How can a binder cover a patch of aromatic and aliphatic side chains while also accommodating the acidic groups beside it? Hydrophobic surfaces favor burial, whereas carboxylates need water or polar partners. This site on a carrier domain-containing protein poses that problem to a nanobody.

Target: MSARLRIIAAMKQIAEEQKVKLPPLADDLTLNETGFDSLAFAILVARLEDDLGVDPFTLAEDAVFPHTVGDFIRAYENVPA

Starting nanobody: EVQLVESGGGLVQPGGSLRLSCAASGFRSFSSYAIGWVRRAPGKGEELVAYIILSNGKTWYADSVKGRFTISADISKNTAYLQMNSLRVEDTAVYYCARVIQLFPDELLYAYWGQGTLVTVSS

The two are predicted to dock like this:
């Protein structure tokens, strides 16, 4: 299963757990528009690290921040193994 | 499973010192993470006091503790430390260590909280 599909599945699962009504997860949907709060995003990132073995969002000086769902997914797709 | 366990808290007089430890286990690559210390005082919200970016050793301190607290790490022991000097009554809190993550420029996210260690500064 691709990283994109795993990330979308994780977002849907966490939305169900956190009782968030997700809009369609198009690539141009902004992260703020998902309805996730800080707790939901922390759970999401931690769970994706466990599932995918990478963490593109650990705190760093030169971070480039994702704006959209597409940006978020690409961060995981572009991390060197 | 990933765990962070805090220790080293206790009762100390104003002006005293304590050293807190944050022992990590279950991490795939501890040296690639950022670790922070967050405190919660009674009736107050969370305050990030310090963090360290383990890949390069870079540190940050809140103004409330700058010059008094020092964060460090021993990668070979998967452990981060908070040296607290010149303690004040207002430093009384439960201190937690956490993994520090950032998705947004104005906000930090915290994962894998420990149970916390109580620091009481009282004469």

All structures and effects on binding are computed rather than measured. Numbering runs sequentially along each chain and follows no antibody scheme. Each candidate makes replacements in the baseline, the best nanobody so far.

## Candidate 1

Binder Phe104, in CDR3, rests against target Leu31 and Phe41. Should F104W be a priority to make?

Prediction: There is no particular reason; binding is about unchanged and the baseline stays. Trp104 keeps target Phe41 but loses Leu31, suggesting that another aromatic ring can serve here.

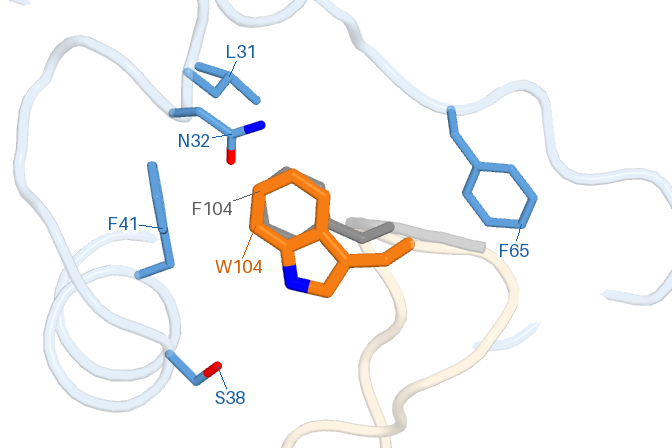
F104W, with the old side chain gray, the new one orange, and target residues including Leu31 and Phe41 blue. Dashes in these pictures mark polar contacts in a single prediction; only those that persist from model to model count as bonds in the text.

## Candidate 2

Binder Leu109, in CDR3, meets target helix residues Ser38, Phe41 and Ala42. Is L109F bad news for binding?

Prediction: Yes, binding suffers. Phe109 keeps target Ser38 and Phe41 but loses Ala42. A flat ring probably fits this helix less well than branched leucine.

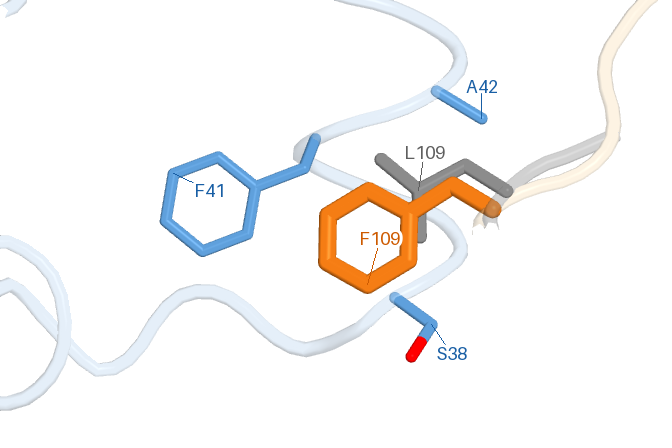
L109F beside target Ser38, Phe41 and Ala42.

## Candidate 3

In CDR3, binder Ile101 contacts target Val45 and Phe57, while binder Leu108 grazes target Leu59. What is the outcome of I101V with L108P?

Prediction: A large reduction in binding. No reliable bound structure emerges, so contacts cannot explain it. Valine removes hydrophobic bulk and proline restricts the backbone; either could unsettle the loop.

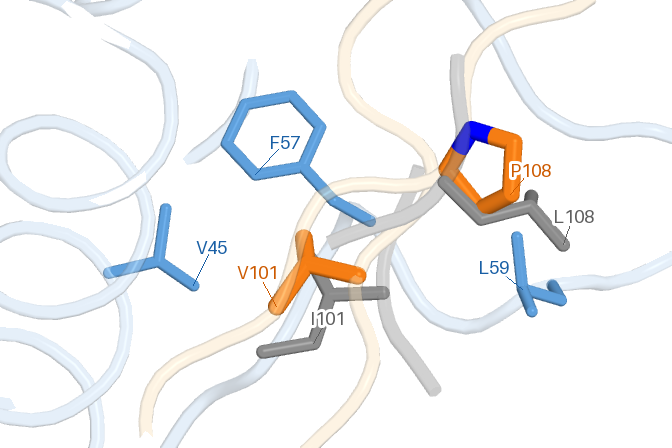
I101V and L108P with target Val45, Phe57 and Leu59.

## Candidate 4

Binder Tyr33, in CDR1, hydrogen-bonds to target Glu49. Binder Leu103, in CDR3, nestles among target Phe41, Phe57 and Phe72. Should we expect Y33R with L103I to improve binding?

Prediction: No, expect a decline. Arg33 forms salt bridges with target Glu49 and Asp55, while Ile103 trades target Phe72 for Val45 and Pro66. Backbone hydrogen bonds from binder Ala34 and Val100 to target Thr58 and Leu59 disappear. That may outweigh the new charge pairing, though neither replacement is isolated.

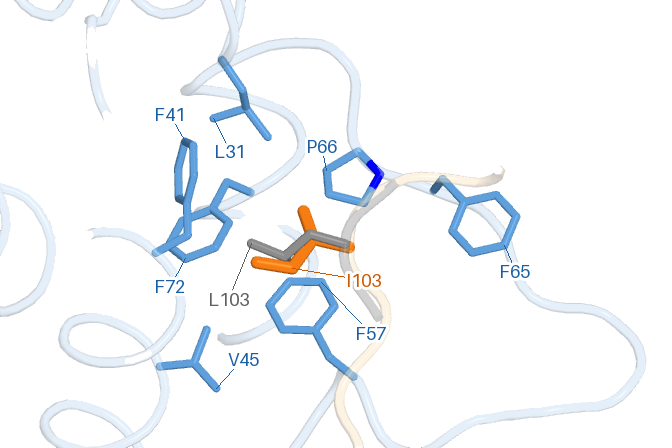
L103I amid target residues including Phe41, Phe57 and Phe72.

## Candidate 5

The ring of binder Phe104 touches target Leu31 and Phe41. What is the verdict on F104M?

Prediction: Unfavorable, with weaker binding. Met104 leaves those partners and only brushes target Asn32 and Phe65. A flexible hydrophobic chain apparently cannot stand in for a broad ring.

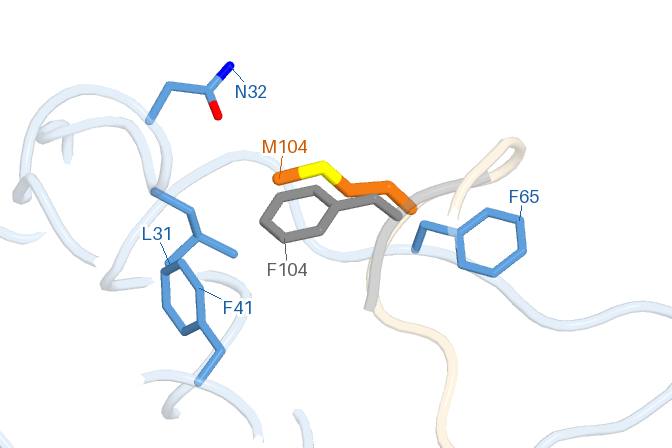
F104M with target Leu31, Asn32, Phe41 and Phe65.

## Candidate 6

Binder Ile53, in CDR2, leans on target Leu59, and binder Leu103 on target Phe41, Phe57 and Phe72. Does I53H with L103V deserve priority?

Prediction: No, binding falls. His53 adds a hydrogen bond to the target's Leu59 backbone, but Val103 reaches only target Phe57 and Pro66, and binder Lys58 loses packing against target Glu61. Valine may be too short for the aromatic cluster, although histidine could also contribute.

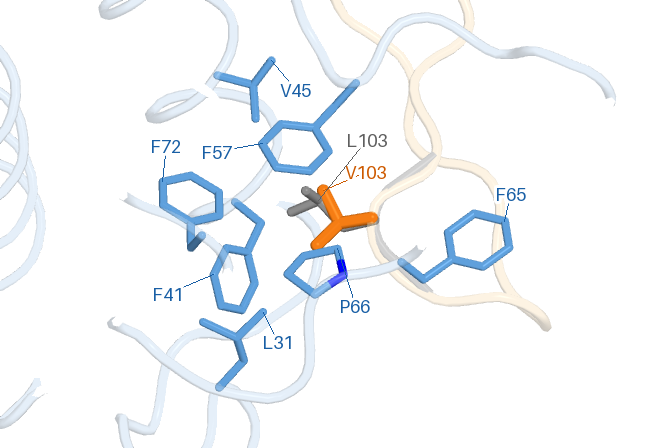
L103V with target residues including Phe41, Phe57, Pro66 and Phe72.

## Candidate 7

Binder Tyr110, in CDR3, scarcely reaches target Ala42. Is Y110W bad news?

Prediction: No, it is neutral, and the baseline stays. Trp110 remains peripheral, which probably explains the tolerance. Binder Leu108 gains contact with target Leu59 without evident benefit.

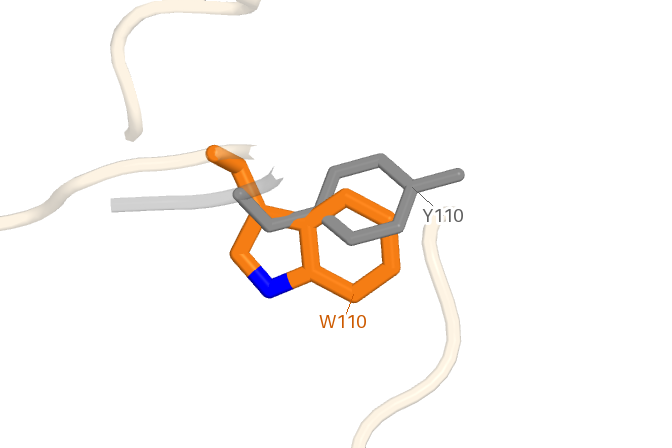
Y110W, with no target residue close enough to be drawn.

## Candidate 8

Binder Val100, in CDR3, lies against target Leu59, and their backbones hydrogen-bond. Binder Leu103 occupies the target's phenylalanine cluster. What is the outcome of V100M with L103V?

Prediction: A large reduction in binding. The complex cannot be modelled reliably, leaving the cause uncertain. Lengthening one side chain might disturb backbone pairing, while shortening the other might leave a gap.

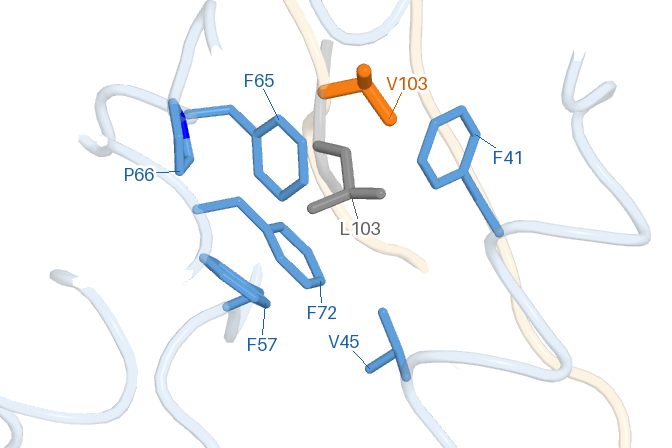
L103V with target residues including Phe41, Phe57 and Phe72.

## Candidate 9

Binder Tyr33 both touches and hydrogen-bonds to target Glu49. If we introduce Y33S, should binding improve?

Prediction: No, expect no meaningful change; the baseline stays. Ser33 gives up target Glu49 and just grazes Thr58, while binder Leu108 gains target Leu59. The tyrosine's hydrogen bond seems dispensable, perhaps because water can replace it.

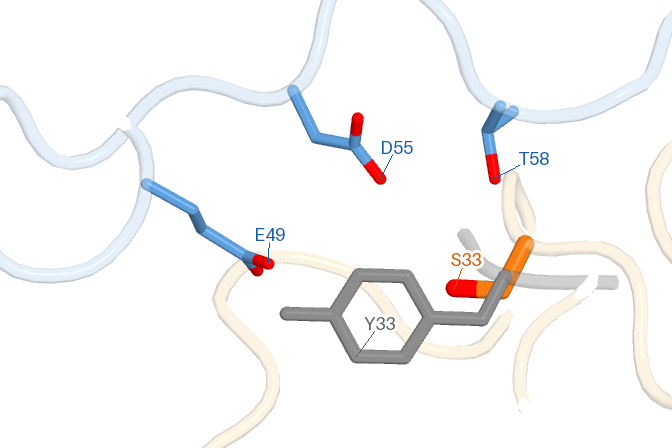
Y33S near target Glu49, Asp55 and Thr58.

## Candidate 10

Binder Tyr112, in CDR3, covers target Ala46 and hydrogen-bonds to its backbone. What is the verdict on Y112H?

Prediction: Favorable; binding improves, and Y112H enters the baseline. His112 still touches target Ala46 without that bond, and binder Arg99 gains packing against target Glu49. The smaller ring may let its neighbors settle against the helix.

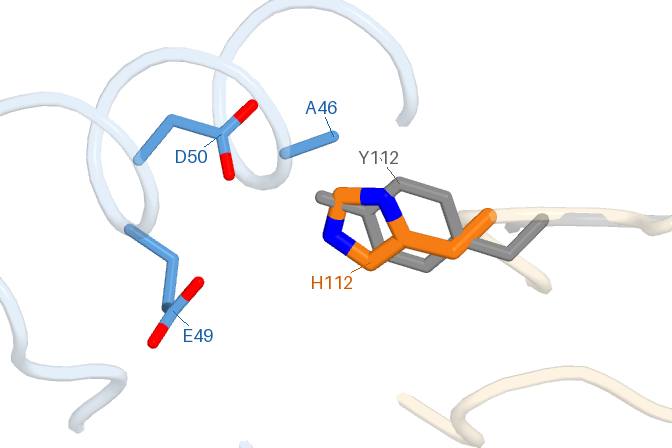
Y112H beside target Ala46, Glu49 and Asp50.

## Candidate 11

Binder Leu103 now contacts target Phe41, Phe57, Pro66 and Phe72. Should we prioritize L103I alone?

Prediction: Not particularly; binding is about the same, and leucine stays. Ile103 loses only target Phe72. This tolerance suggests that Y33R, alone or in combination, causes the decline in candidate 4, although the baselines differ.

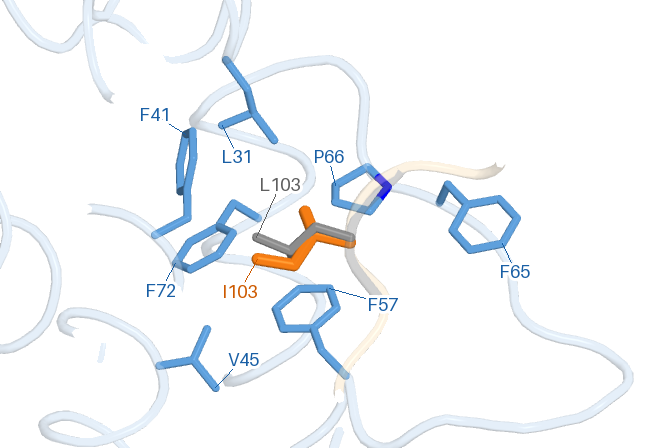
L103I among target residues including Phe41, Phe57, Pro66 and Phe72.

## Candidate 12

Binder Ile53 meets target Leu59, and binder Phe104 meets target Leu31 and Phe41. Is I53M with F104L bad news?

Prediction: Yes, binding suffers. Met53 spreads across target Leu59, Ala60 and Glu61, but Leu104 merely skims target Phe65. Losing the ring is the likelier cause, given F104M, though this pair cannot prove it.

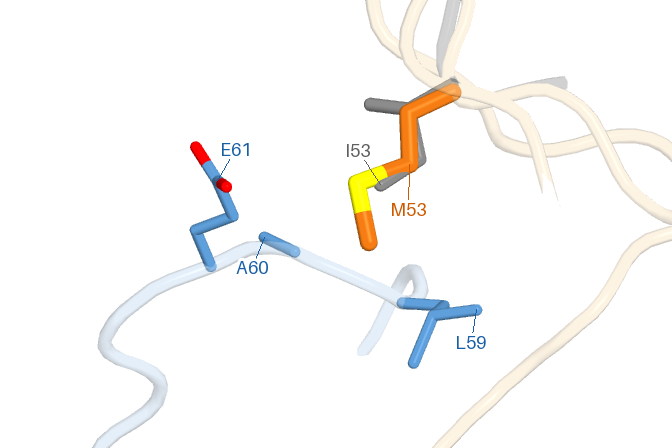
I53M beside target Leu59, Ala60 and Glu61.

## Candidate 13

Binder Arg99, in CDR3, forms salt bridges with target Glu49 and Asp55. What is the binding outcome of R99K?

Prediction: An improvement, and R99K joins the baseline. Lys99 retains the bridges, shifting its packing from target Glu49 to Thr58. Binder Val2 now touches target Glu49, binder His112 hydrogen-bonds to it, and binder Leu108 meets target Leu59. Lysine's compact charged group plausibly leaves room for these neighbors.

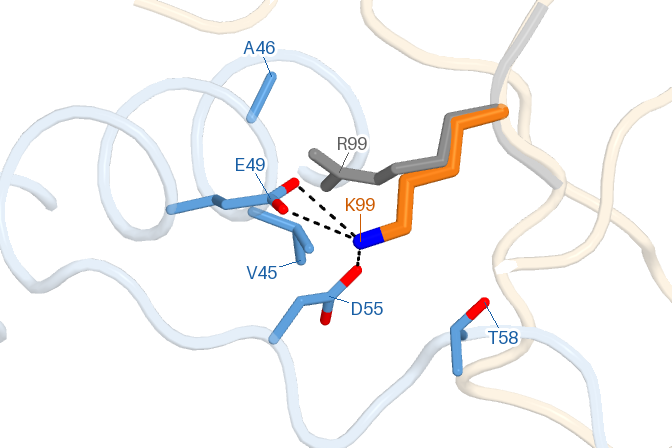
R99K with target residues including Glu49, Asp55 and Thr58.

## Candidate 14

Binder Lys58, in CDR2, forms a salt bridge with target Glu61, and binder Val100 pairs backbones with target Leu59. Should we expect K58R with V100Y to help?

Prediction: No, expect a steep decline. Arg58 keeps the bridge, while Tyr100 touches target Leu59 without the backbone bond. Binder Asn56, Lys99 and Leu109 lose contacts with target Glu61, Thr58 and Ala42, respectively. Tyrosine's bulk may pry the surfaces apart, but its effect is not isolated.

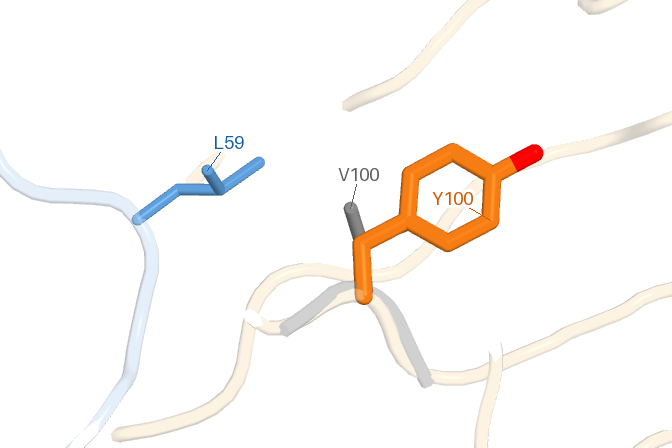
V100Y beside target Leu59.

## Candidate 15

Binder Phe104 still contacts target Leu31 and Phe41. What is the verdict on F104W in this baseline?

Prediction: Neutral, and phenylalanine stays. Trp104 again keeps only target Phe41. Binder Arg28 gains target Ala81, while binder Leu109 loses target Phe41. An aromatic ring appears sufficient, with nothing gained by enlarging it.

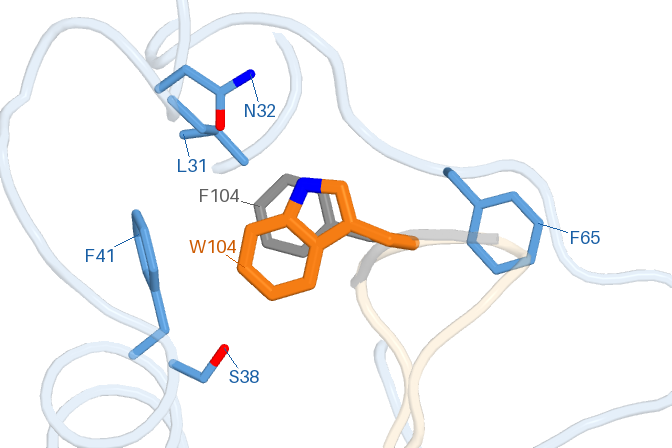
F104W with target residues including Leu31 and Phe41.

## Candidate 16

Binder Tyr33 hydrogen-bonds to target Glu49, and binder Leu103 contacts target Phe41, Phe57, Pro66 and Phe72. Should we prioritize Y33S with L103M?

Prediction: Yes, binding rises, and both are carried forward. Ser33 hardly reaches target Thr58, Met103 keeps the target's phenylalanines but not Pro66, and binder Lys99 gains packing against target Glu49. Flexible methionine may fit the rings better. Y33S alone is neutral on an earlier baseline, but neither replacement is isolated here.

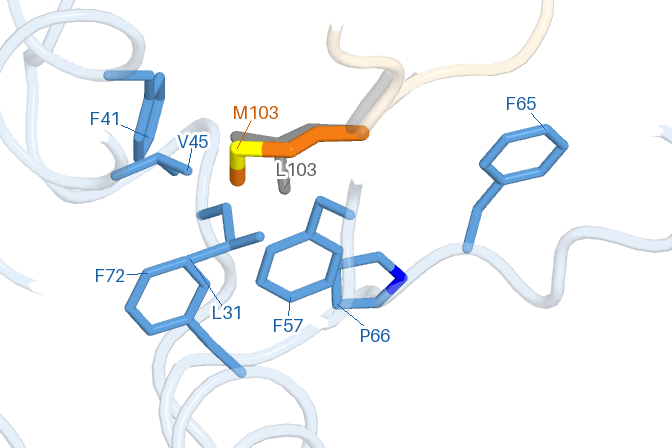
L103M amid target residues including Phe41, Phe57 and Phe72.

## What this target wants

The best design overall carries Y33S, R99K, L103M and Y112H, and is predicted to bind far better than the start.

Final nanobody: EVQLVESGGGLVQPGGSLRLSCAASGFRSFSSSAIGWVRRAPGKGEELVAYIILSNGKTWYADSVKGRFTISADISKNTAYLQMNSLRVEDTAVYYCAKVIQMFPDELLYAHWGQGTLVTVSS

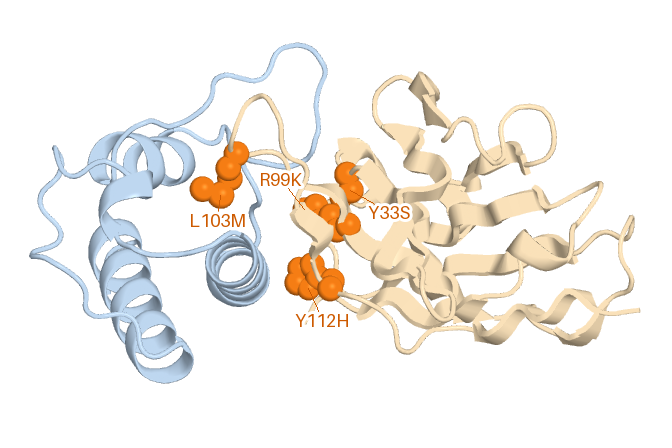
The final complex, with the target pale blue, the binder pale orange, and side chains that differ from the start as orange spheres.

The predictions favor a hydrophobic CDR3 over the target's phenylalanine-rich patch: binder Ile101, methionine at 103 (alongside Ser33), an aromatic ring at 104 and leucine at 109. They also favor preserving the backbone hydrogen bonds from binder Val100 and Gln102 to target Leu59 and Phe57, with binder Ala34, Tyr51 and Ile53 gathered around that leucine.

At the acidic border, they prefer binder Lys99 facing target Glu49 and Asp55, with His112 nearby, and retain binder Asn56 and Lys58 at target Glu61. They disfavor a nonaromatic side chain at binder position 104 and phenylalanine at 109. Bulk at 100, valine at 101 or 103, proline at 108 and arginine at 33 also look risky, though that evidence comes only from paired replacements.